# Substitutions in an antibody Fv against Bradyrhizobium Blr8002

The target was Bradyrhizobium Blr8002, possibly a single domain of it: MELWMRALIIDPFKKEIREFEIEKSLCAYQAAVGGFIEFAVFIDRRDVLYVADLAKWPERFLVGAQRSYSGCGLVIGTTRDGDAAPAKVSADALRGVVRFP

The starting Fv, numbered sequentially along each chain, was: VH: QVQLVQSGAEVKKPGESLKISCKGSGYSFTEHWIGWVRQKPGKGLEWVGIIFAGYSKTRYSPSFQGLVTFSADKSSSTAYLQWSSLQASDTAIYYCARTWTQFGPDALGVWGQGTTVTVSS VL: QSVLTQPPSASGTPGQRVTISCSGGSSNVGVDSINWYQQLPATAPKLLIYNYDIRPSGVSDRFSGSKSGTSASLAISGLQSVDEADYFCAALDTNLRRILFGGGTKLTVL

This is the structural model for those sequences.
């Protein structure tokens, strides 16, 4: 059982995307997004973007044309059966679909 | 193996209260959402809402807001759906289901067998 | 109001390929992540496809999903009598964080 996995953080406060290792725990996930974690959208086939529920920070990021989120986003992977897994998307690929307004 | 087992069928009269249960096993109960879905006789599926068992954080469909209450008991890994005053229109099968991803609300991946609730005078 | 529209029925003969559509109207802003459920007679629904085209473990590869704009389709290839069931699409309304179900499609295998 791996206790840590590759993840990415989308940080609109610093306007950057960072790779890091995150502990496989609800507490770690919620610390990364700064609140109660909630599903936002699939980034690709199996990577998922999570954000803080009811986030109200003015700092935002966009995914694609029309999806806007407040505060930090956490990207981690998902097995085909819904379990948490290491993120597969590269930081460069994620930068290609994320904008900081 | 992830499994949800629901309580047995209920026959009630209008105005009576009811609490039905959904016991989860084979997964970390406190780290997943449980959704509730209604299916009236001969009709489709209606989303009632979801509860995150770890914090008892709830989100109700607007159609059910104020009409039902969700709760969860961590020690028994059981989620509950509760009415304070049943109406005949509550007659339906009620399913519980665990969300597919850990932090829904997304697809409903594992379903209980359903609890038939009949409300008649 | 947000609505997912499915044909009320579909039919095919064994061995054929059948598709079932699921369309959101233009007013379904924020609707995404279409999922498909199979409900065999007198049983609970079962997740067949999530996020348009991802098949969970244990689901036959005869089932596939696709996306076109705000619409989705479920395809069943090599149709078998055991596929006779109700099929529901569902979407996540990402703005309101709630699940919307389609009205369902009754598939008959002739």
């Amino acid at each position: 059982m791996e206790l840590w996995m590759r993840a990415l953080i989308i940080d609109p406060f610093k306007k950057e995307i960072r790779e890091f290792e995150i502990e496989k725990s609800l507490c770690a996930y919620q610390a990364a997004v700064g609140g109660f974690i909630e599903f936002a959208v699939f980034i690709d086939r199996r990577d998922v973007l999570y954000v803080a529920d009811l986030a109200k920070w003015p700092e935002r990021f966009l995914v694609g044309a029309q999806r806007s989120y407040s505060g930090c986003g956490l990207v981690i992977g998902t097995t085909r059966d819904g379990d948490a897994a290491p993120a597969k998307v590269s930081a460069d690929a994620l930068r290609g679909v994320v904008r900081f307004p | 193996q992830v499994q949800l087992v629901q309580s047995g069928a209920e026959v009630k009269k209008p105005g009576e209260s009811l609490k039905i249960s959904c016991k989860g096993s084979g997964y970390s109960f406190t780290e997943h959402w449980i959704g509730w879905v209604r299916q009236k006789p001969g009709k489709g599926l209606e989303w009632v809402g979801i509860i995150f068992a770890g914090y008892s954080k709830t989100r109700y469909s607007p159609s059910f807001q104020g009409l039902v209450t969700f709760s969860a008991d961590k020690s028994s890994s059981t989620a509950y759906l509760q009415w304070s005053s049943l109406q005949a229109s509550d007659t339906a099968i009620y399913y519980c289901a665990r969300t597919w991803t850990q932090f829904g609300p997304d697809a409903l991946g594992v379903w209980g067998q359903g609890t038939t609730v009949t409300v008649s005078s | 109001q947000s609505v997912l529209t499915q044909p009320p029925s579909a039919s095919g003969t064994p061995g054929q390929r059948v598709t079932i559509s699921c369309s959101g109207g233009s007013s379904n802003v924020g609707v995404d992540s279409i999922n498909w459920y199979q409900q065999l007679p007198a049983t609970a629904p079962k997740l067949l496809i999530y996020n348009y085209d991802i098949r969970p473990s244990g689901v036959s590869d005869r089932f596939s999903g696709s996306k076109s704009g705000t619409s989705a389709s479920l395809a069943i290839s090599g149709l078998q009598s055991v596929d006779e069931a109700d099929y529901f699409c569902a979407a996540l309304d990402t703005n309101l964080r709630r699940i919307l179900f389609g009205g369902g499609t009754k598939l008959t295998v002739l």

All structures and binding effects described here were computed, not measured.

## VL I to V at position 54 and S to R at position 57

In CDR-L2, I54 grazed target R45, and S57 hydrogen-bonded to target D81. The variant was predicted to bind more tightly and became the running best. V54 settled against target R45, R57 formed a salt bridge with D81, and VL N51 reached the backbone of target D44. Either substitution could have been responsible.

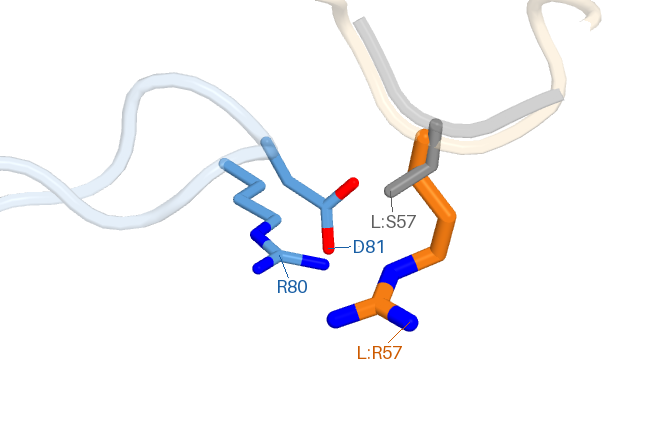
VL S to R at position 57 beside target R80 and D81, with the old side chain gray, the new orange and the target blue. Dashes in these pictures mark polar contacts in a single prediction; the text counts only contacts that most of the models share.

## VH Y to Q at position 55 and F to Y at position 103

Y55 in CDR-H2 touched target L26, Q30 and F36, while F103 in CDR-H3 nestled among target L26, Y29, I37 and Y50. The computed verdict was neutral, and neither substitution was kept. Q55 retained only F36. Y103 lost a backbone hydrogen bond to target F39 but filled the same hydrophobic pocket, which apparently accepted either ring.

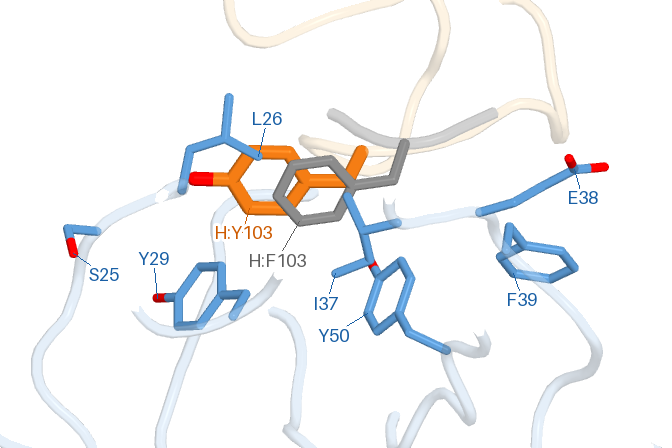
VH F to Y at position 103 among target L26, Y29, I37 and Y50.

## VH Y to Q at position 55, T to I at 101 and A to V at 107; VL R to S at 57

Y55 contacted target L26, Q30 and F36, T101 skimmed the target, A107 had no steady partner, and R57 paired with target D81. Together the substitutions made a better predicted binder, and all were carried forward. Q55 held Q30 and F36, S57 hydrogen-bonded to D81 again, and V107 stayed free. I101 lay against target F42, T78 and G82, so added hydrophobic burial plausibly contributed.

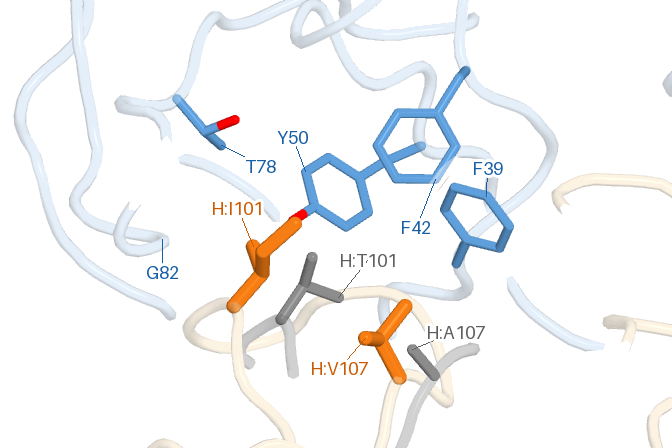
VH T to I at position 101 and A to V at 107, with target F42, T78 and G82.

## VH Q to L at position 102; VL V to I at 29

The Q102 backbone hydrogen-bonded to target Y50, and V29 in CDR-L1 brushed target Q66. With both substitutions installed, predicted binding was inferior. L102 kept the bond and I29 found no partner. VH I101 shifted from target T78 and G82 toward F39, and VH R59 lost target E38, suggesting an indirect cost.

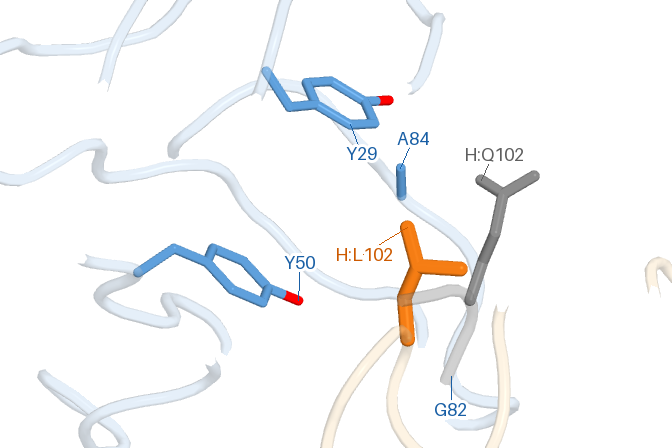
VH Q to L at position 102 near target Y29 and Y50.

## VH K to D at position 57; VL N to A at 51, P to A at 56 and S to K at 57

VH K57 paired with target D53. In VL, N51 touched target F42 and bonded to the D44 and R45 backbone, P56 made glancing contacts, and S57 held target D81. This sequence was predicted to bind far more loosely. The pose shifted, and although VL K57 paired with D81, the D53 salt bridge and the N51 hydrogen bonds vanished. Both losses probably mattered, since aspartate cannot pair with another acid and alanine has no amide side chain.

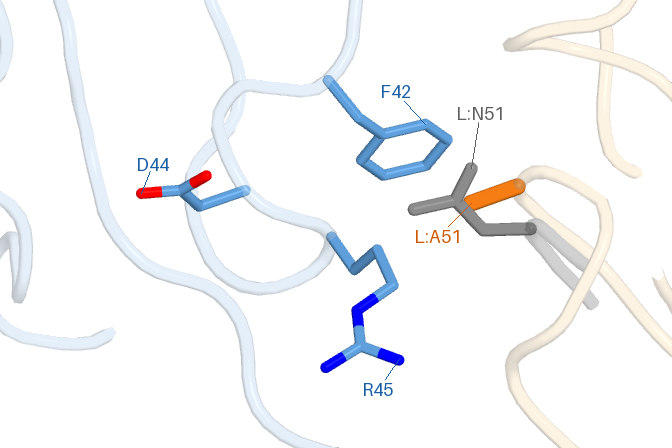
VL N to A at position 51 beside target F42, D44 and R45.

## VH I to L at position 101; VL R to S at 97

I101 rested on target F42, T78 and G82, and R97 in CDR-L3 bridged target E38 and D53. The computed verdict was a loss. L101 kept those contacts and added target F39, whereas S97 held nothing, making the missing positive charge the likelier cause.

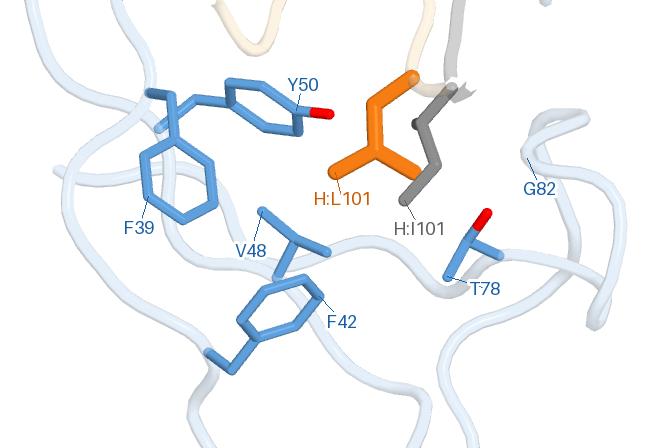
VH I to L at position 101 among target F39, F42, T78 and G82.

## VH W to P at position 100 and I to L at 101; VL V to K at 29 and V to I at 54

W100 held target R80 and D81, I101 covered F42, T78 and G82, V29 grazed Q66, and V54 touched R45, R46 and R80. The result was a poorer predicted binder. K29 gained a backbone bond to target R67, but I54 kept only R45. P100 touched just G82, and L101 displaced VH F103 from target L26 and Y29. Proline may have redirected the loop.

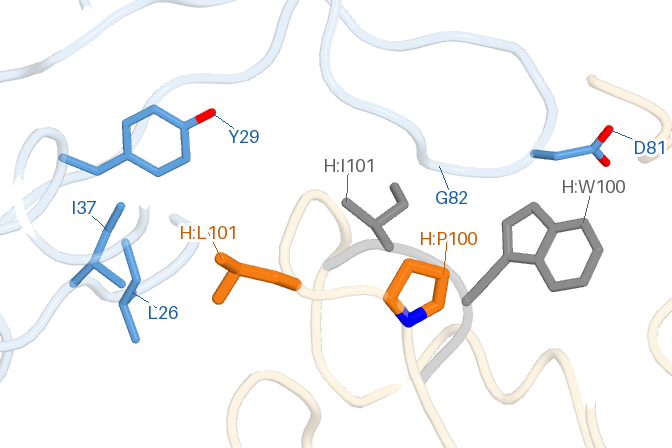
VH W to P at position 100 and I to L at 101, with the old binder overlaid on the new pose near target L26, Y29, D81 and G82.

## VH G to S at position 104 and D to A at 106

In CDR-H3, G104 skimmed target F39 and Y50, and D106 had no steady contact. With the pair installed, the binder was predicted to be superior and became the running best. Both new residues leaned on F39, although VH I101 lost target T78 and G82. Small, uncharged side chains seemed to suit that aromatic surface.

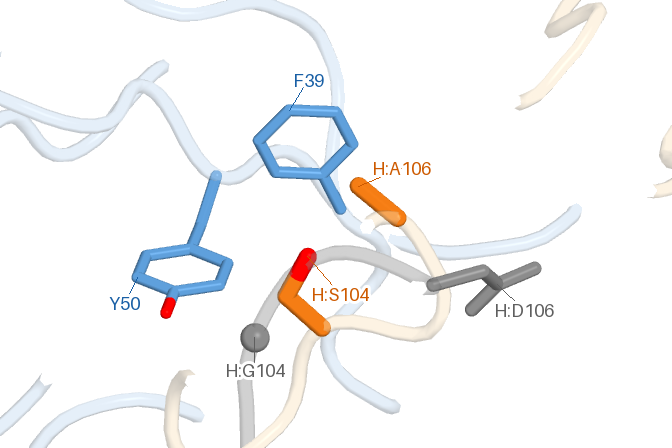
VH G to S at position 104 and D to A at 106, beside target F39 and Y50.

## VH Q to K at position 102 and F to Y at 103

Q102 bonded to target Y50 through its backbone, and F103 occupied the pocket at target L26. Predicted tightness was essentially unchanged, and the running best stood. Both replacements reproduced the old contacts, which probably explained the tie.

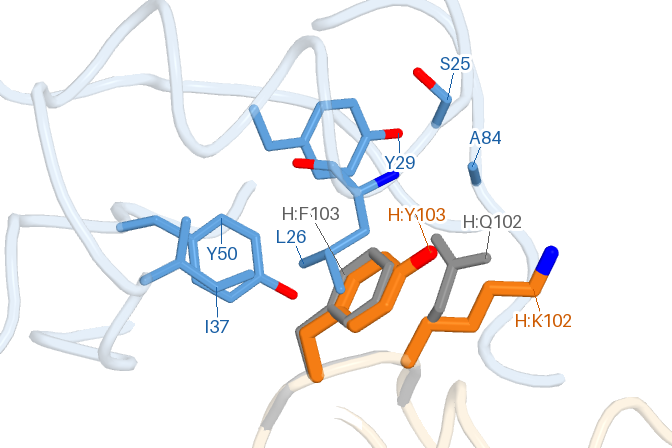
VH Q to K at position 102 and F to Y at 103, near target L26, Y29, I37 and Y50.

## VH W to Y at position 100, F to M at 103 and S to R at 104; VL V to Q at 31

W100 held target R80 and D81, F103 filled its pocket, S104 met target F39, and V31 grazed target R67. The computed verdict was a large loss. Yet Y100, R104 and Q31 all added contacts, and M103 kept the pocket. VH A106 did lose F39, so a bulky, charged R104 may have crowded that surface, or methionine may have replaced the ring poorly.

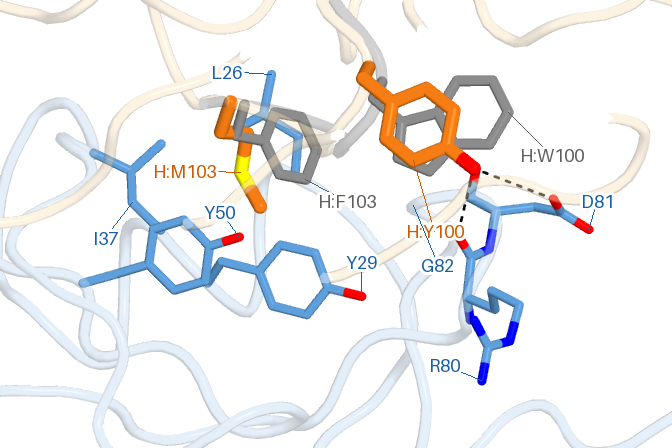
VH W to Y at position 100 and F to M at 103, with target L26, Y29, Y50, R80 and D81.

## VH R to Y at position 59; VL Y to F at 50, R to K at 55 and S to R at 57

R59 in CDR-H2 paired with target E38. Framework Y50 of VL bonded to the backbone of target T79 and R80, R55 brushed R80, and S57 held D81. Relative to the running best, this made a poorer predicted binder. Y59 lost E38, K55 changed little, and F50, lacking a hydroxyl, lost its hydrogen bonds. R57 paired with D81 but approached R80, where repulsion may have offset the benefit.

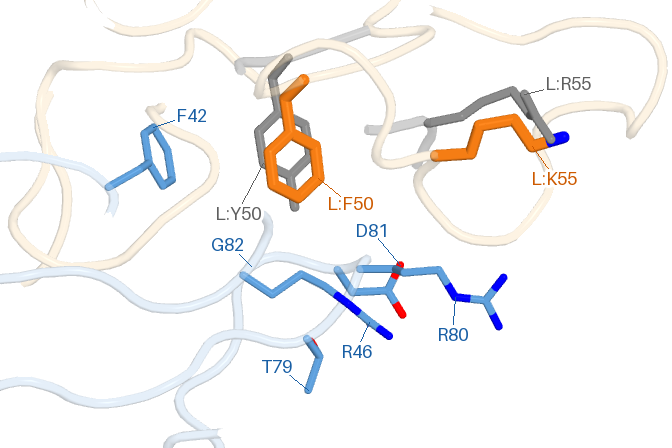
VL Y to F at position 50 and R to K at 55, near target T79, R80 and D81.

## VH F to Y at position 103 and P to D at 105; VL V to S at 29 and V to I at 31

F103 sat in its pocket, P105 skimmed target E38 and F39, the V29 backbone bonded to target R67, and V31 grazed R67. With these installed, predicted binding was superior, and all were retained. Their own contacts hardly changed and did not explain the gain. Elsewhere, VH I101 regained target G82, and VL R97 traded target D53 for closer contact with E38 and the F39 backbone.

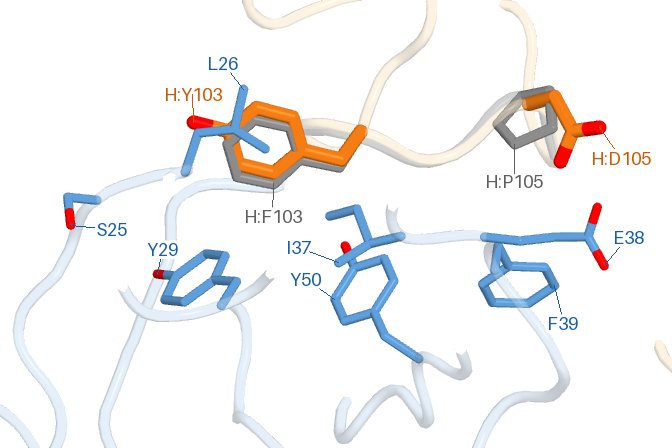
VH F to Y at position 103 and P to D at 105, with target L26, Y29, E38, F39 and Y50.

## VH S to F at position 104; VL V to L at 54

S104 lay against target F39, and V54 against R45, R46 and R80. The variant was predicted to bind more loosely. L54 lost R80. F104 reached target F42, but VH A106 lost F39, as it had with arginine at 104, again suggesting crowding.

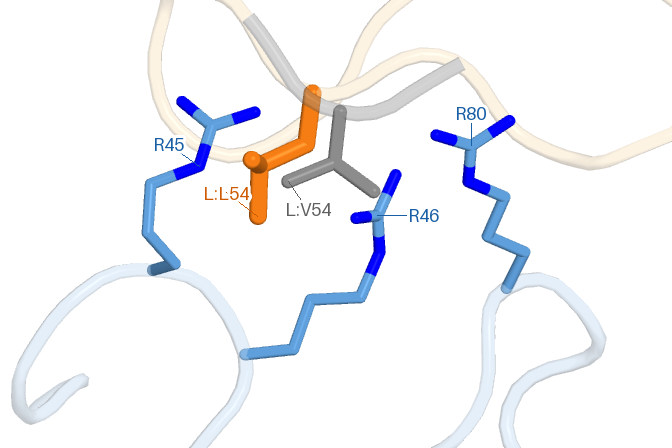
VL V to L at position 54 among target R45, R46 and R80.

## VH R to N at position 59; VL R to D at 55

R59 paired with target E38, and R55 lightly touched target R80. The computed verdict was neutral, so neither was adopted. N59 lost the salt bridge, and D55 only grazed target R45 and R80. Either the bridge was dispensable or an acid near those arginines compensated.

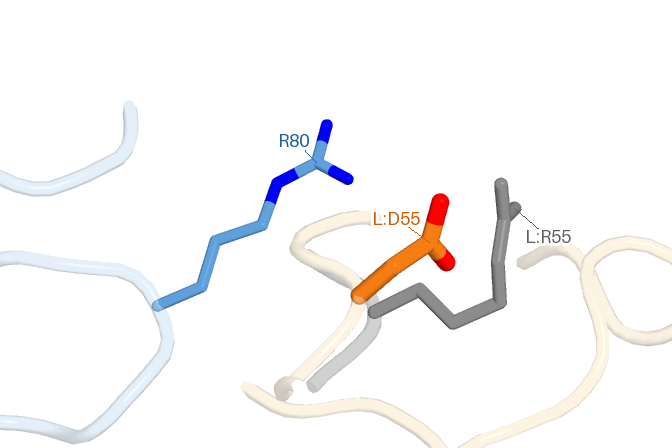
VL R to D at position 55 beside target R80.

## VH I to F at position 101 and D to L at 105; VL N to E at 28 and N to R at 51

I101 touched target F42 and G82, D105 grazed F39, N28 grazed Q66, and N51 held F42 and the D44 and R45 backbone. The substitutions made a far poorer predicted binder. L105 and E28 stayed peripheral, while F101 and R51 kept the old contacts and added others. VL Y50, however, lost target F42 and T79, perhaps because larger residues crowded F42. R51 also brought positive charge against R45.

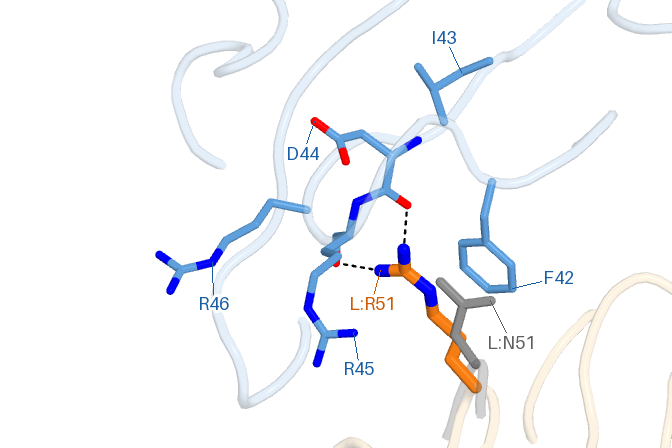
VL N to R at position 51 beside target F42, D44 and R45.

## VH R to K at position 59; VL D to Y at 32

R59 paired with target E38, while D32 in CDR-L1 touched target V41 and formed a salt bridge with R67. With both substitutions installed, predicted binding was equivalent, and neither was kept. K59 preserved its bridge. Y32 still lay against V41 and R67, its ring perhaps making up for the lost charge pair.

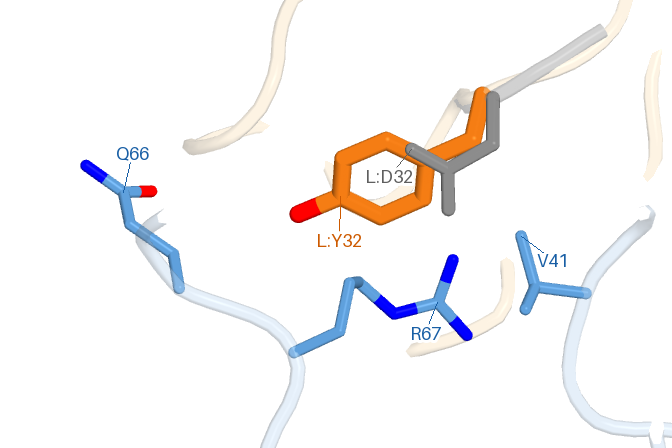
VL D to Y at position 32 beside target V41 and R67.

## The final design and what the target wants

The overall best carried VH Q55, I101, Y103, S104, D105, A106 and V107 with VL S29, I31 and V54. Its modelled interface was confident, and it was predicted to bind far better than the start.

Its sequence was: VH: QVQLVQSGAEVKKPGESLKISCKGSGYSFTEHWIGWVRQKPGKGLEWVGIIFAGQSKTRYSPSFQGLVTFSADKSSSTAYLQWSSLQASDTAIYYCARTWIQYSDAVLGVWGQGTTVTVSS VL: QSVLTQPPSASGTPGQRVTISCSGGSSNSGIDSINWYQQLPATAPKLLIYNYDVRPSGVSDRFSGSKSGTSASLAISGLQSVDEADYFCAALDTNLRRILFGGGTKLTVL

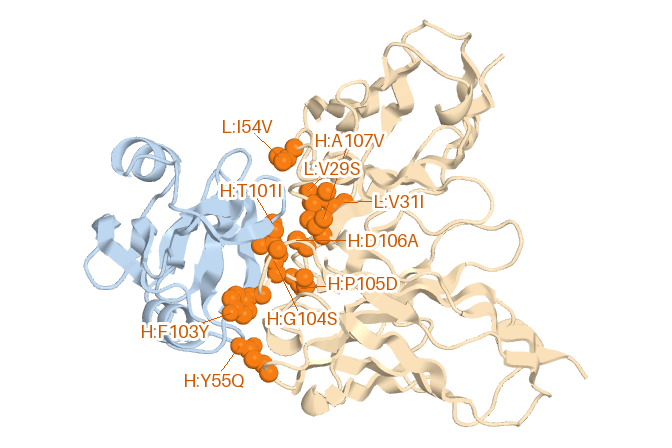
The final complex, with the target pale blue, the binder pale orange and side chains that differ from the start as orange spheres.

The predictions favored a hydrophobic CDR-H3 core: F or Y at VH 103 in the pocket of target L26, Y29, I37 and Y50, isoleucine at VH 101 against target F42, and small residues at VH 104 and 106 against target F39.

Around that core, they favored basic VH K57 and VL R97 opposite target D53 and E38, while VH 59 was more forgiving. VH W100, VL Y50 and VL N51 supplied hydrogen bonds to the target backbone, compact VL V54 fitted among the target's arginines, and VL S57 sufficed for target D81.

Bulk at VH 104, proline at VH 100, replacement of VL N51 and loss of the charge at VH 57 or VL 97 all accompanied weaker predicted binding and looked best avoided, although none was tested alone.